# Designing an antibody against a Flavobacteriaceae ECF sigma factor

The binder covers a helical surface that mixes hydrophobic side chains with acidic and basic ones. It belongs to an RNA polymerase sigma-70 factor of the ECF subfamily from Flavobacteriaceae, and the sequence used may be just one domain of that protein. The binder is an antibody Fv. All structures and outcomes here are computer predictions, with no experimental check.

Target: MESKVIDHLFRHHSGKMVSVLTRIFGLAHLEVIEDAVQDTFIQASISWRHKQPDNPEAWLTQAAKNRVLDIFRKLKS

Starting antibody: VH: QVHLVQSGAEVKEPGSSVTVSCKASGGSFSRLAISWVRQAPGQGLEWMGGIYVRFGKVTSAQRFQGRVTFTADESTTTVYMDLSSLRSDDTAVYYCARLSRRGSGSRPGDLVETLDSWGQGTLVTVSS VL: EIVMTQSPATLSLSSGERATLSCRASRSDDGYIAWYQQKPGQAPRLLIYDASTLATGFSARFAGSGSGTEFTLTISSLQSEDSAIYYCQQLRFLGPYTFGQGTKVEIK

Predicted complex (target, then binder):
């Protein structure tokens, strides 16, 4: 059940997430943003097995933003 | 560019298990996702499943669930497929292929998964 | 379960002819379509992804099209090196990644 929801969101929402994050972080970071978005969907496939969040699209966007920030922090280290 | 090099051909007895290795070079191993596809002699391609290395997330086709296992070893940059309870109809060439993400040409920003780099294949023969 | 059906099974044409290969999905809107070329004794090569985007290293003679349940691969002027088996595939996030049974293209 969760896998069908996540596949639907990947097909229909991942592009919007990339677009939103590109506006926040800049087009120069597109590869990092694409990696972070896919990582977020894989993490959702693990985390949502039992219960998906009340607002899945907002959860995904915030998680991907946090993932981009984590990547930048690791690059600065 | 990722290069995938697989282990050599194997001859196996029915009921035994086989491990096929897929060594990756080039690129970041932790970001790698590998699918496994087999092809019986004279037959088409059959997706078996795969692994997203970073998360250890495994997927498998329903017909192989319970018989196939995918693992990754970061220290050797190698992914493994283990197939158990071999039968003569498991005789096939087994391919590993990189599952990569790409931007969509039809919708900028969208992510599309593809099998864009393939290993050379490993013949597994299960004696009858 | 998605079934990918290719037609014809074999396509025998003369050099220079236009080849048209069909791929039909049993359901619409399920994932993304790719095409692969496989020559004897070789691994498959990614040819087309996202239904119509040509992969690096292939001639513009190859074109993919289609949407919903009907997809087409066209080879505009068949060359001898195009003799191969062509597979369509539907990729869904986290699987399944379902292949069609293939279309063999050969030169008369």
């Amino acid at each position: 059940m969760e896998s069908k929801v996540i596949d639907h969101l990947f097909r229909h929402h991942s592009g919007k997430m990339v677009s939103v994050l590109t506006r926040i972080f800049g087009l120069a970071h597109l590869e990092v943003i694409e990696d972070a978005v896919q990582d977020t969907f894989i993490q959702a496939s693990i985390s949502w097995r039992h219960k998906q969040p009340d607002n899945p699209e907002a959860w995904l966007t915030q998680a991907a933003k946090n993932r981009v920030l984590d990547i930048f922090r690791k690059l600065k280290s | 560019q990722v290069h995938l090099v697989q282990s050599g051909a194997e001859v196996k007895e029915p009921g035994s298990s086989v491990t096929v290795s897929c060594k990756a070079s080039g690129g970041s191993f932790s970001r790698l996702a590998i699918s496994w596809v087999r092809q019986a002699p004279g037959q088409g391609l059959e997706w078996m499943g795969g692994i997203y290395v970073r998360f250890g997330k495994v997927t498998s086709a329903q017909r192989f669930q319970g018989r196939v296992t995918f693992t990754a070893d970061e220290s050797t940059t190698t992914v493994y497929m283990d197939l158990s309870s071999l039968r003569s109809d498991d005789t096939a060439v087994y391919y590993c292929a990189r599952l990569s993400r790409r931007g969509s040409g039809s919708r900028p920003g969208d992510l599309v998964e593809t099998l864009d780099s393939w290993g050379q294949g490993t013949l597994v023969t299960v004696s009858s | 379960e998605i079934v990918m059906t290719q037609s014809p099974a074999t396509l025998s044409l003369s050099s220079g002819e236009r080849a048209t290969l069909s791929c039909r999905a049993s359901r619409s809107d399920d994932g993304y379509i790719a095409w692969y070329q496989q020559k004897p004794g070789q691994a498959p090569r990614l040819l087309i992804y996202d239904a119509s985007t040509l992969a690096t290293g292939f001639s513009a003679r190859f074109a993919g099209s289609g949407s919903g349940t009907e997809f087409t691969l066209t080879i505009s002027s068949l060359q001898s090196e195009d003799s191969a088996i062509y597979y369509c595939q539907q990729l869904r996030f986290l699987g399944p990644y379902t292949f069609g049974q293939g279309t063999k293209v050969e030169i008369k």

H: and L: mark the antibody's heavy and light chains, and residues without a prefix belong to the target. Numbering runs sequentially along each chain rather than following an antibody scheme. Each design is made from the running best and compared with it.

## Design 1

What does L:Phe93Tyr, in CDR-L3, do to the starting antibody?

Result: A large predicted loss. L:Phe93 packs against Ile6, Asp7, Phe10, Phe41 and Ile42, and its backbone hydrogen-bonds to Asp7. The tyrosine variant cannot be placed with confidence, so its contacts are unknown. Plausibly, this mostly hydrophobic patch has no room or partner for the added hydroxyl.

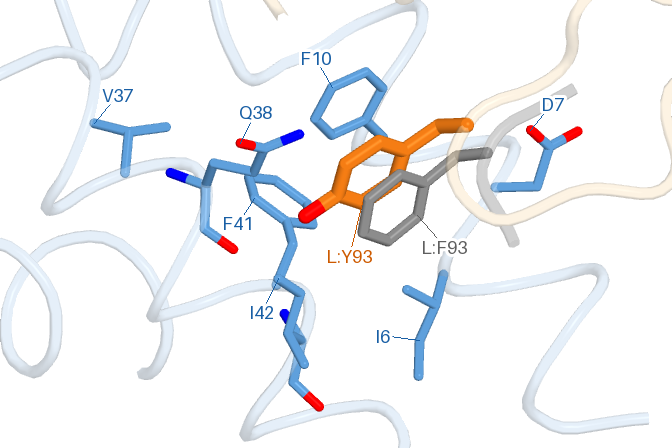
L:Phe93Tyr laid onto the earlier pose near Ile6, Phe10, Phe41 and Ile42, with the old side chain gray, the new one orange and target residues blue. Here and below, any dashes link polar atoms that lie close in one sampled model; some don't hold up in repeat predictions, and the text doesn't count them.

## Design 2

How does L:Tyr32Phe, in CDR-L1, fare?

Result: The prediction is a loss. Tyrosine rests against Arg11, and phenylalanine keeps that contact while also reaching Phe10. The contacts do not explain the setback, though a wholly nonpolar ring may be a poorer neighbour for the charged arginine.

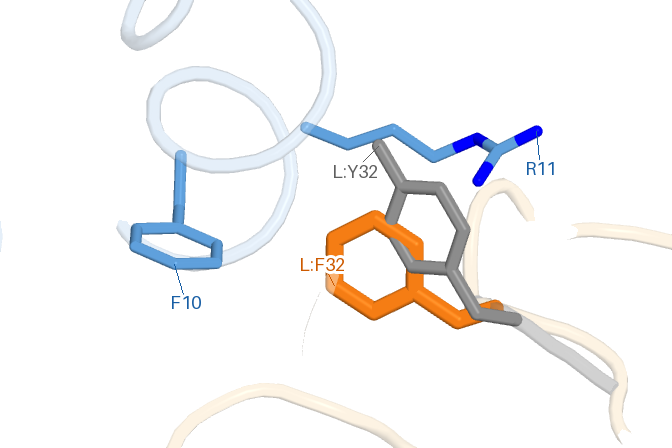
L:Tyr32Phe with target residues Phe10 and Arg11.

## Design 3

What follows from H:Glu113Phe, in CDR-H3?

Result: A large predicted gain makes this the running best. Glutamate hydrogen-bonds to Gln38, whereas phenylalanine packs against both Gln38 and Phe10. Covering the target's aromatic ring, and removing a charge from beside it, probably outweighs the lost bond. Elsewhere, H:Arg31 adds a salt bridge to Asp39, and H:Arg101 shifts its packing from Gln38 to Glu34.

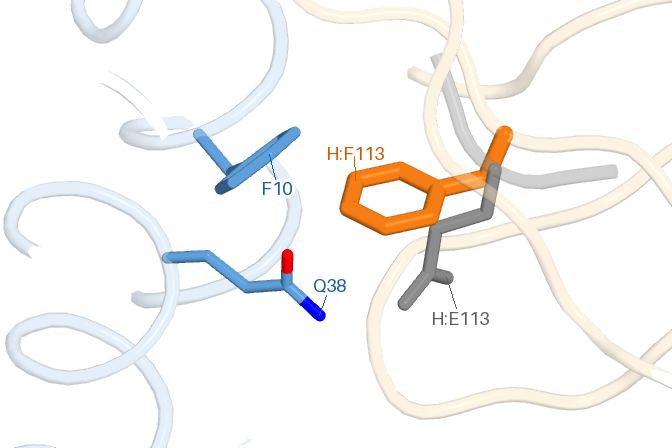
H:Glu113Phe with Phe10 and Gln38.

## Design 4

What is the effect of H:Arg54Ile, in CDR-H2?

Result: This is a predicted gain, and the mutation joins H:Glu113Phe in the running best. Arginine forms a salt bridge with Asp39 but sits close to the positive Arg67. Isoleucine only grazes these residues and Ile42, while H:Phe55 gains contact with Gln43.

Relief of repulsion may be worth more than the bridge, especially as H:Arg31 already pairs with Asp39. That reading is tentative, since H:Arg31 now lies near Arg67 itself. The gain also comes despite L:Arg92 losing its salt bridge, and L:Phe93 its backbone hydrogen bond, to Asp7.

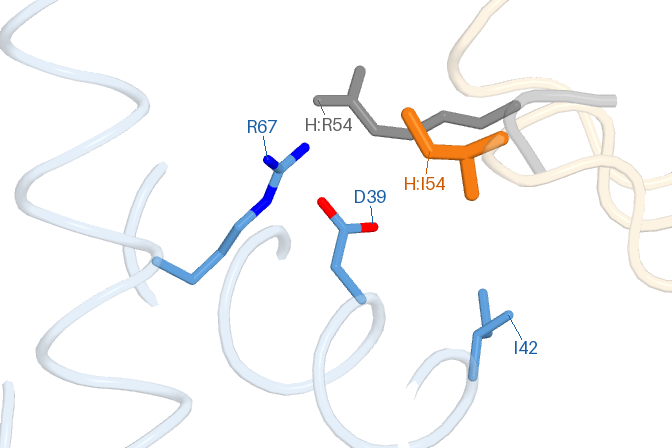
H:Arg54Ile with Asp39, Ile42 and Arg67.

## Design 5

How does H:Tyr52Leu/H:Gly109Asp, spanning CDR-H2 and CDR-H3, compare?

Result: The pair brings a large predicted loss. H:Tyr52 packs on Ile42, but leucine meets Gln38 instead. H:Gly109 only brushes Gly15 and Val18, while aspartate hydrogen-bonds to Ser19. The new bond does not rescue the design, and this comparison alone cannot divide the blame.

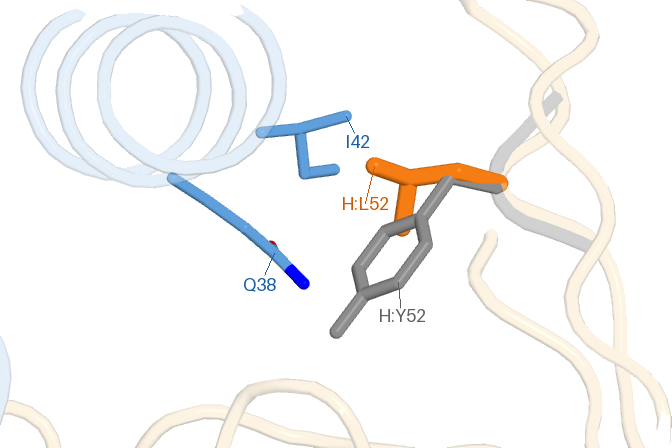
H:Tyr52Leu with Gln38 and Ile42, the old binder laid onto the new pose.

## Design 6

What happens with H:Val58Pro, in CDR-H2?

Result: A loss is predicted. Neither residue makes lasting contact with the target, and L:Phe93 even recovers its backbone bond to Asp7, so the contacts offer no explanation. Proline restricts the backbone and lacks an amide hydrogen, which could disturb the segment carrying H:Phe55 and H:Lys57.

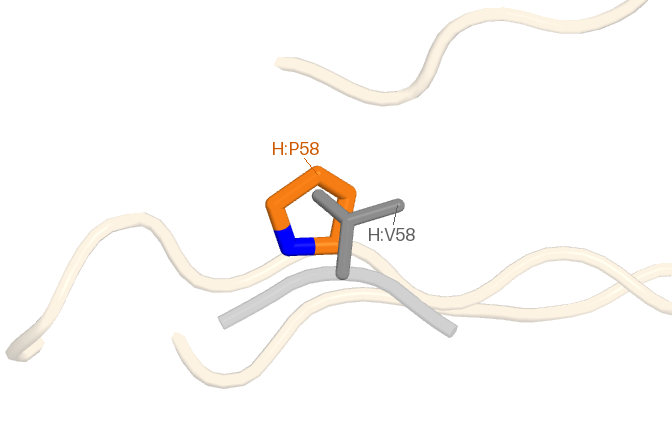
H:Val58Pro, with no target residue near enough to draw.

## Design 7

What comes of H:Lys57Gln/L:Asp30Glu, in CDR-H2 and CDR-L1?

Result: Together they give a predicted loss. Glutamine keeps the lysine's packing on Ile42 and adds Ile46. Glutamate keeps the aspartate's hydrogen bonds to His8 and His12 and its packing on His8, but leans on Asp7 instead of Arg11. Moving an acid toward another acid could be costly, although neither mutation is isolated here.

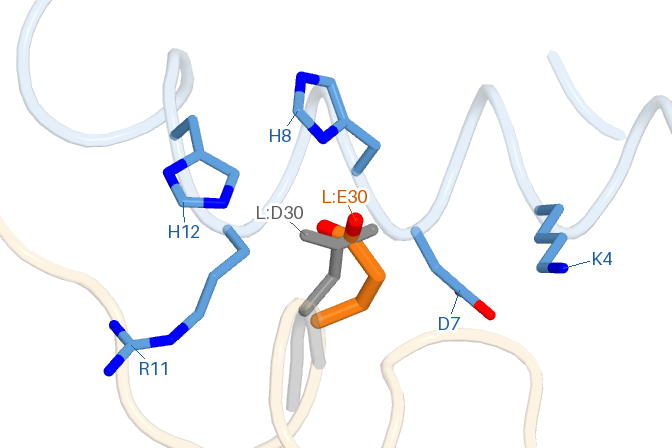
L:Asp30Glu with Asp7, His8, Arg11 and His12.

## Design 8

Where does L:Arg92Phe/L:Phe93Tyr, in CDR-L3, lead?

Result: It leads to a large predicted loss. In the running best, L:Arg92 lightly touches Asp7, and L:Phe93 packs against Phe10, Gln38, Phe41 and Ile42. Neither replacement holds a steady contact, and CDR-L1 loses packing on His8 and Phe10. Design 1 makes the tyrosine the likely cause, leaving the effect of L:Arg92Phe unknown.

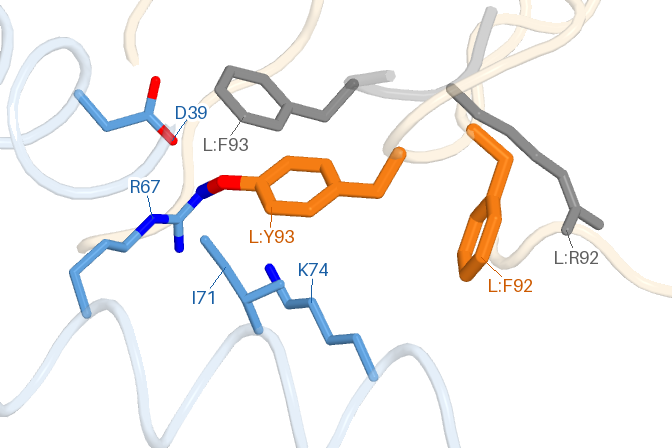
L:Arg92Phe/L:Phe93Tyr with Asp39, Arg67, Ile71 and Lys74, the old binder laid onto the new pose.

## Design 9

What does H:Phe55Gly, in CDR-H2, change?

Result: It produces a predicted loss. The ring lies across Asp39, Ile42 and Gln43, whereas glycine merely skims Ile46. Uncovering that stretch of helix probably costs more than L:Phe93 recovers through renewed contact with Ile6 and Asp7.

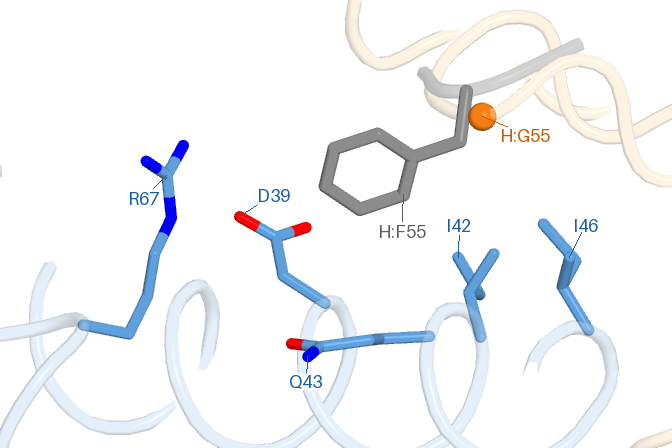
H:Phe55Gly with Asp39, Ile42, Gln43 and Ile46.

## Design 10

How does L:Tyr32Thr, in CDR-L1, perform?

Result: The prediction is about level, and the running best stands. Tyrosine by now packs on Phe10 and Arg11, while threonine hardly reaches Arg11. The ring therefore seems dispensable. Alongside design 2, this hints that polarity matters more than bulk here, though the two designs have different backgrounds.

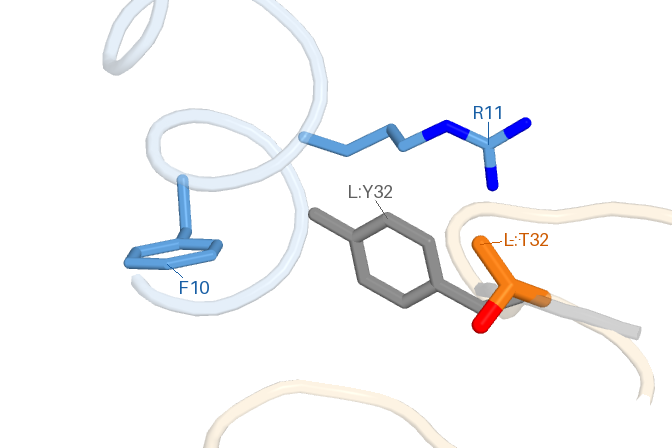
L:Tyr32Thr with Phe10 and Arg11.

## Design 11

What about H:Lys57Ser, in CDR-H2?

Result: The outcome is a predicted loss. Lysine packs on Ile42, which serine scarcely reaches. The hydrocarbon part of a lysine can serve as a hydrophobic contact, so length probably helps. Length may not be everything, since glutamine keeps this packing in design 7, where the pair of mutations still loses.

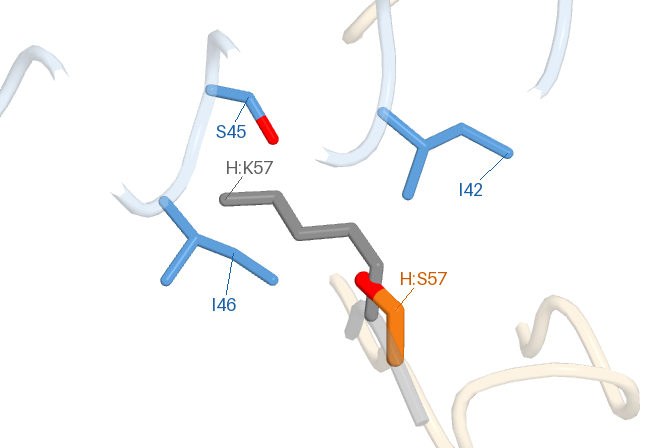
H:Lys57Ser with Ile42, Ser45 and Ile46.

## Design 12

What does H:Tyr52Leu do on its own?

Result: Alone, it causes a large predicted loss, so it could account for design 5. This time leucine packs on Ile42 just as tyrosine does, while H:Arg101 loses packing on Asp35. These contacts hardly explain so large a drop. The tyrosine's flat ring or hydroxyl may provide a fit, or support for the loop, that leucine cannot.

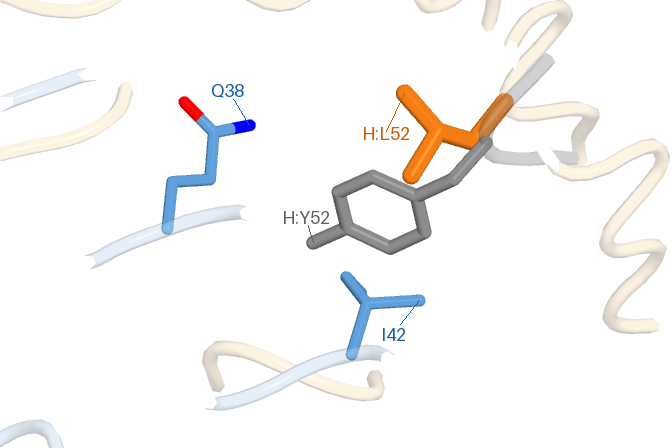
H:Tyr52Leu with Gln38 and Ile42.

## Design 13

How does H:Gly103Arg/L:Tyr32Asp, in CDR-H3 and CDR-L1, turn out?

Result: The combination yields a predicted gain, and both mutations pass into the running best. Where glycine has no steady contact, H:Arg103 packs on Leu30 and Glu34 and forms a salt bridge with Glu34, which H:Arg101 stops bridging. L:Asp32 trades the tyrosine's packing on Phe10 and Arg11 for a salt bridge with Arg11. Each new charge meets its opposite, a plausible reason for the gain, but neither mutation can be credited separately.

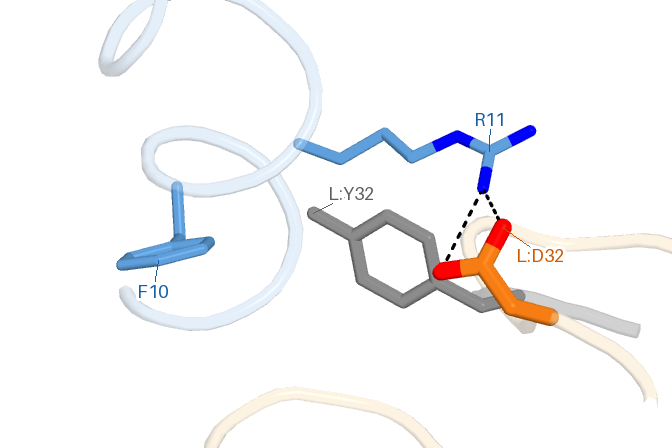
L:Tyr32Asp with Phe10 and Arg11.

## Design 14

What is the consequence of H:Arg101Ser, in CDR-H3?

Result: A predicted loss follows. Arginine packs along Glu34 and Asp35, forms a salt bridge with Asp35 and hydrogen-bonds to Gln38. Serine keeps only the bond to Gln38, and H:Leu111 also slips off Glu34. This acidic stretch appears to reward a long, positive side chain.

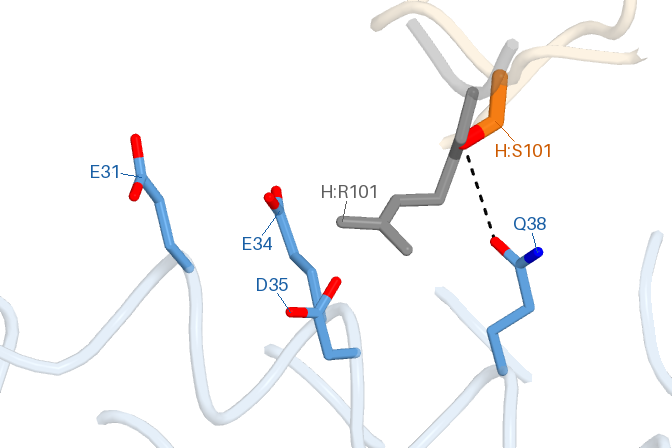
H:Arg101Ser with Glu31, Glu34, Asp35 and Gln38.

## Design 15

How does H:Asp110Glu, in CDR-H3, affect the design?

Result: Little change is predicted, so the running best is kept. Aspartate makes glancing contact with Arg11 and Gly15, and glutamate with Arg11 alone. The longer acid forms no salt bridge, which fits a position at the fringe of the interface.

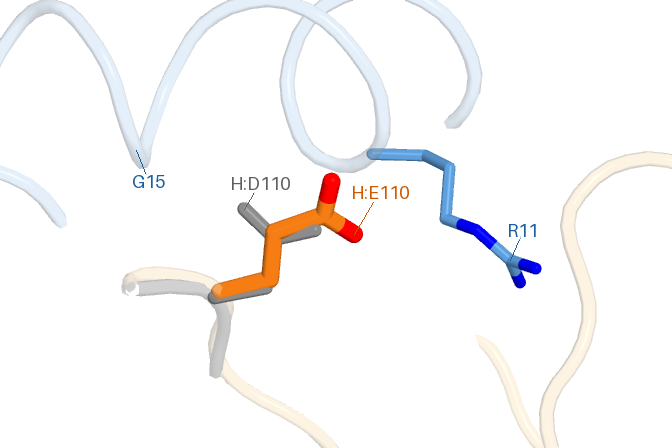
H:Asp110Glu with Arg11 and Gly15.

## Design 16

What happens with H:Tyr52Met, in CDR-H2?

Result: The predicted loss is large. Methionine packs on Gln38 instead of Ile42, and H:Arg31 shifts toward Glu31, giving up its packing on Asp35 and its bridge to Asp39. With both leucine and methionine faring poorly, hydrophobicity alone seems insufficient. The tyrosine may help position the heavy chain along the helix.

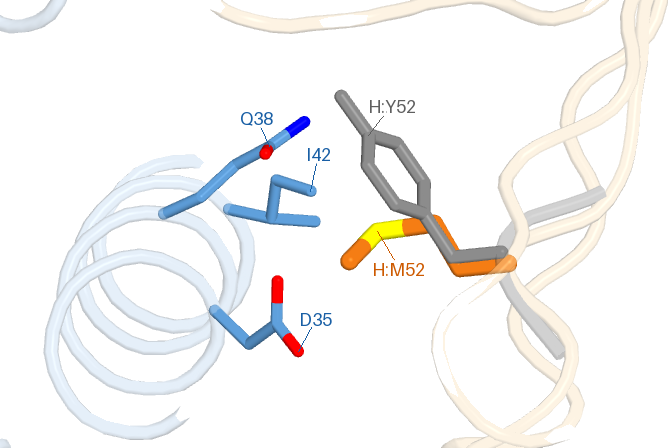
H:Tyr52Met with Asp35, Gln38 and Ile42, the old binder laid onto the new pose.

## Design 17

What does H:Arg103His, in CDR-H3, bring?

Result: It is a predicted tie, and arginine stays. Histidine loses contact with Leu30 but still packs on Glu34, with a hydrogen bond in place of the salt bridge. A full positive charge therefore seems optional here.

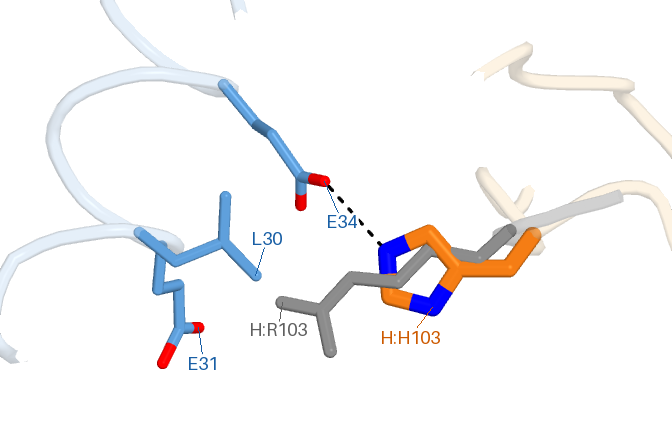
H:Arg103His with Leu30, Glu31 and Glu34.

## Design 18

How does H:Phe113Asp, in CDR-H3, compare?

Result: A large loss is predicted. Phenylalanine packs on Phe10, whereas aspartate only grazes Gln38, and H:Leu111 loses Phe10 as well. This mirrors design 3: both acids do much worse than the ring, suggesting that this site needs nonpolar cover.

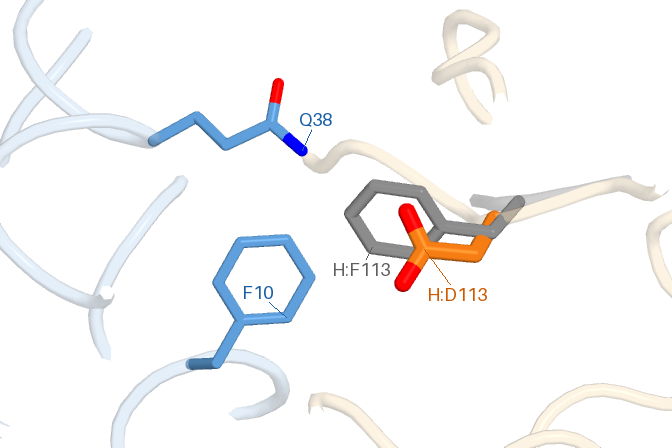
H:Phe113Asp with Phe10 and Gln38.

## The overall best

Design 13 is the best, carrying H:Arg54Ile/H:Gly103Arg/H:Glu113Phe/L:Tyr32Asp. It represents a large predicted gain over the starting antibody, and its interface is modelled with confidence.

Final antibody: VH: QVHLVQSGAEVKEPGSSVTVSCKASGGSFSRLAISWVRQAPGQGLEWMGGIYVIFGKVTSAQRFQGRVTFTADESTTTVYMDLSSLRSDDTAVYYCARLSRRRSGSRPGDLVFTLDSWGQGTLVTVSS VL: EIVMTQSPATLSLSSGERATLSCRASRSDDGDIAWYQQKPGQAPRLLIYDASTLATGFSARFAGSGSGTEFTLTISSLQSEDSAIYYCQQLRFLGPYTFGQGTKVEIK

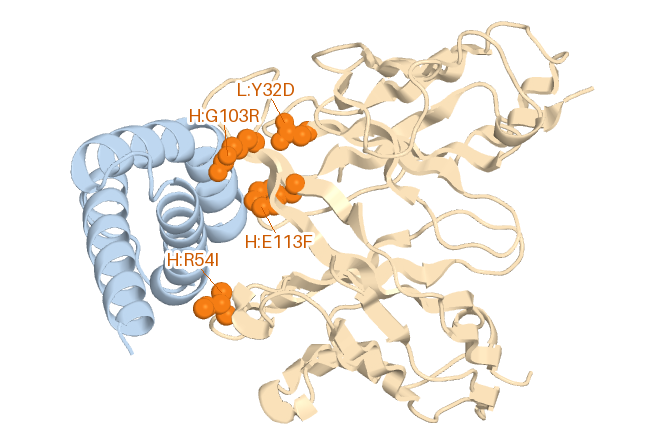
The whole final complex, with the target pale blue, the binder pale orange and side chains that differ from the start as orange spheres.

## What this target wants from a binder

The predictions favor aromatic cover over the hydrophobic surface around Phe10, Phe41 and Ile42. L:Phe93, H:Phe113 and H:Tyr52 matter most, supported by the ring of H:Phe55 and the long side chain of H:Lys57. H:Leu111 also packs on Phe10, though it is never varied.

Around that core, they favor complementary polar groups. The acidic stretch of Glu34, Asp35 and Asp39 is met by H:Arg101, the unvaried H:Arg31, and arginine or histidine at H:103. Across the site, L:Asp30 bonds to His8 and His12, and L:Asp32 pairs with Arg11, although the support for L:Asp32 comes only from a double mutation. Near Arg67, isoleucine at H:54 is preferred to arginine.

The predictions argue against tyrosine at L:93, acids at H:113, leucine or methionine at H:52, phenylalanine at L:32, proline at H:58, and short side chains at H:55, H:57 or H:101.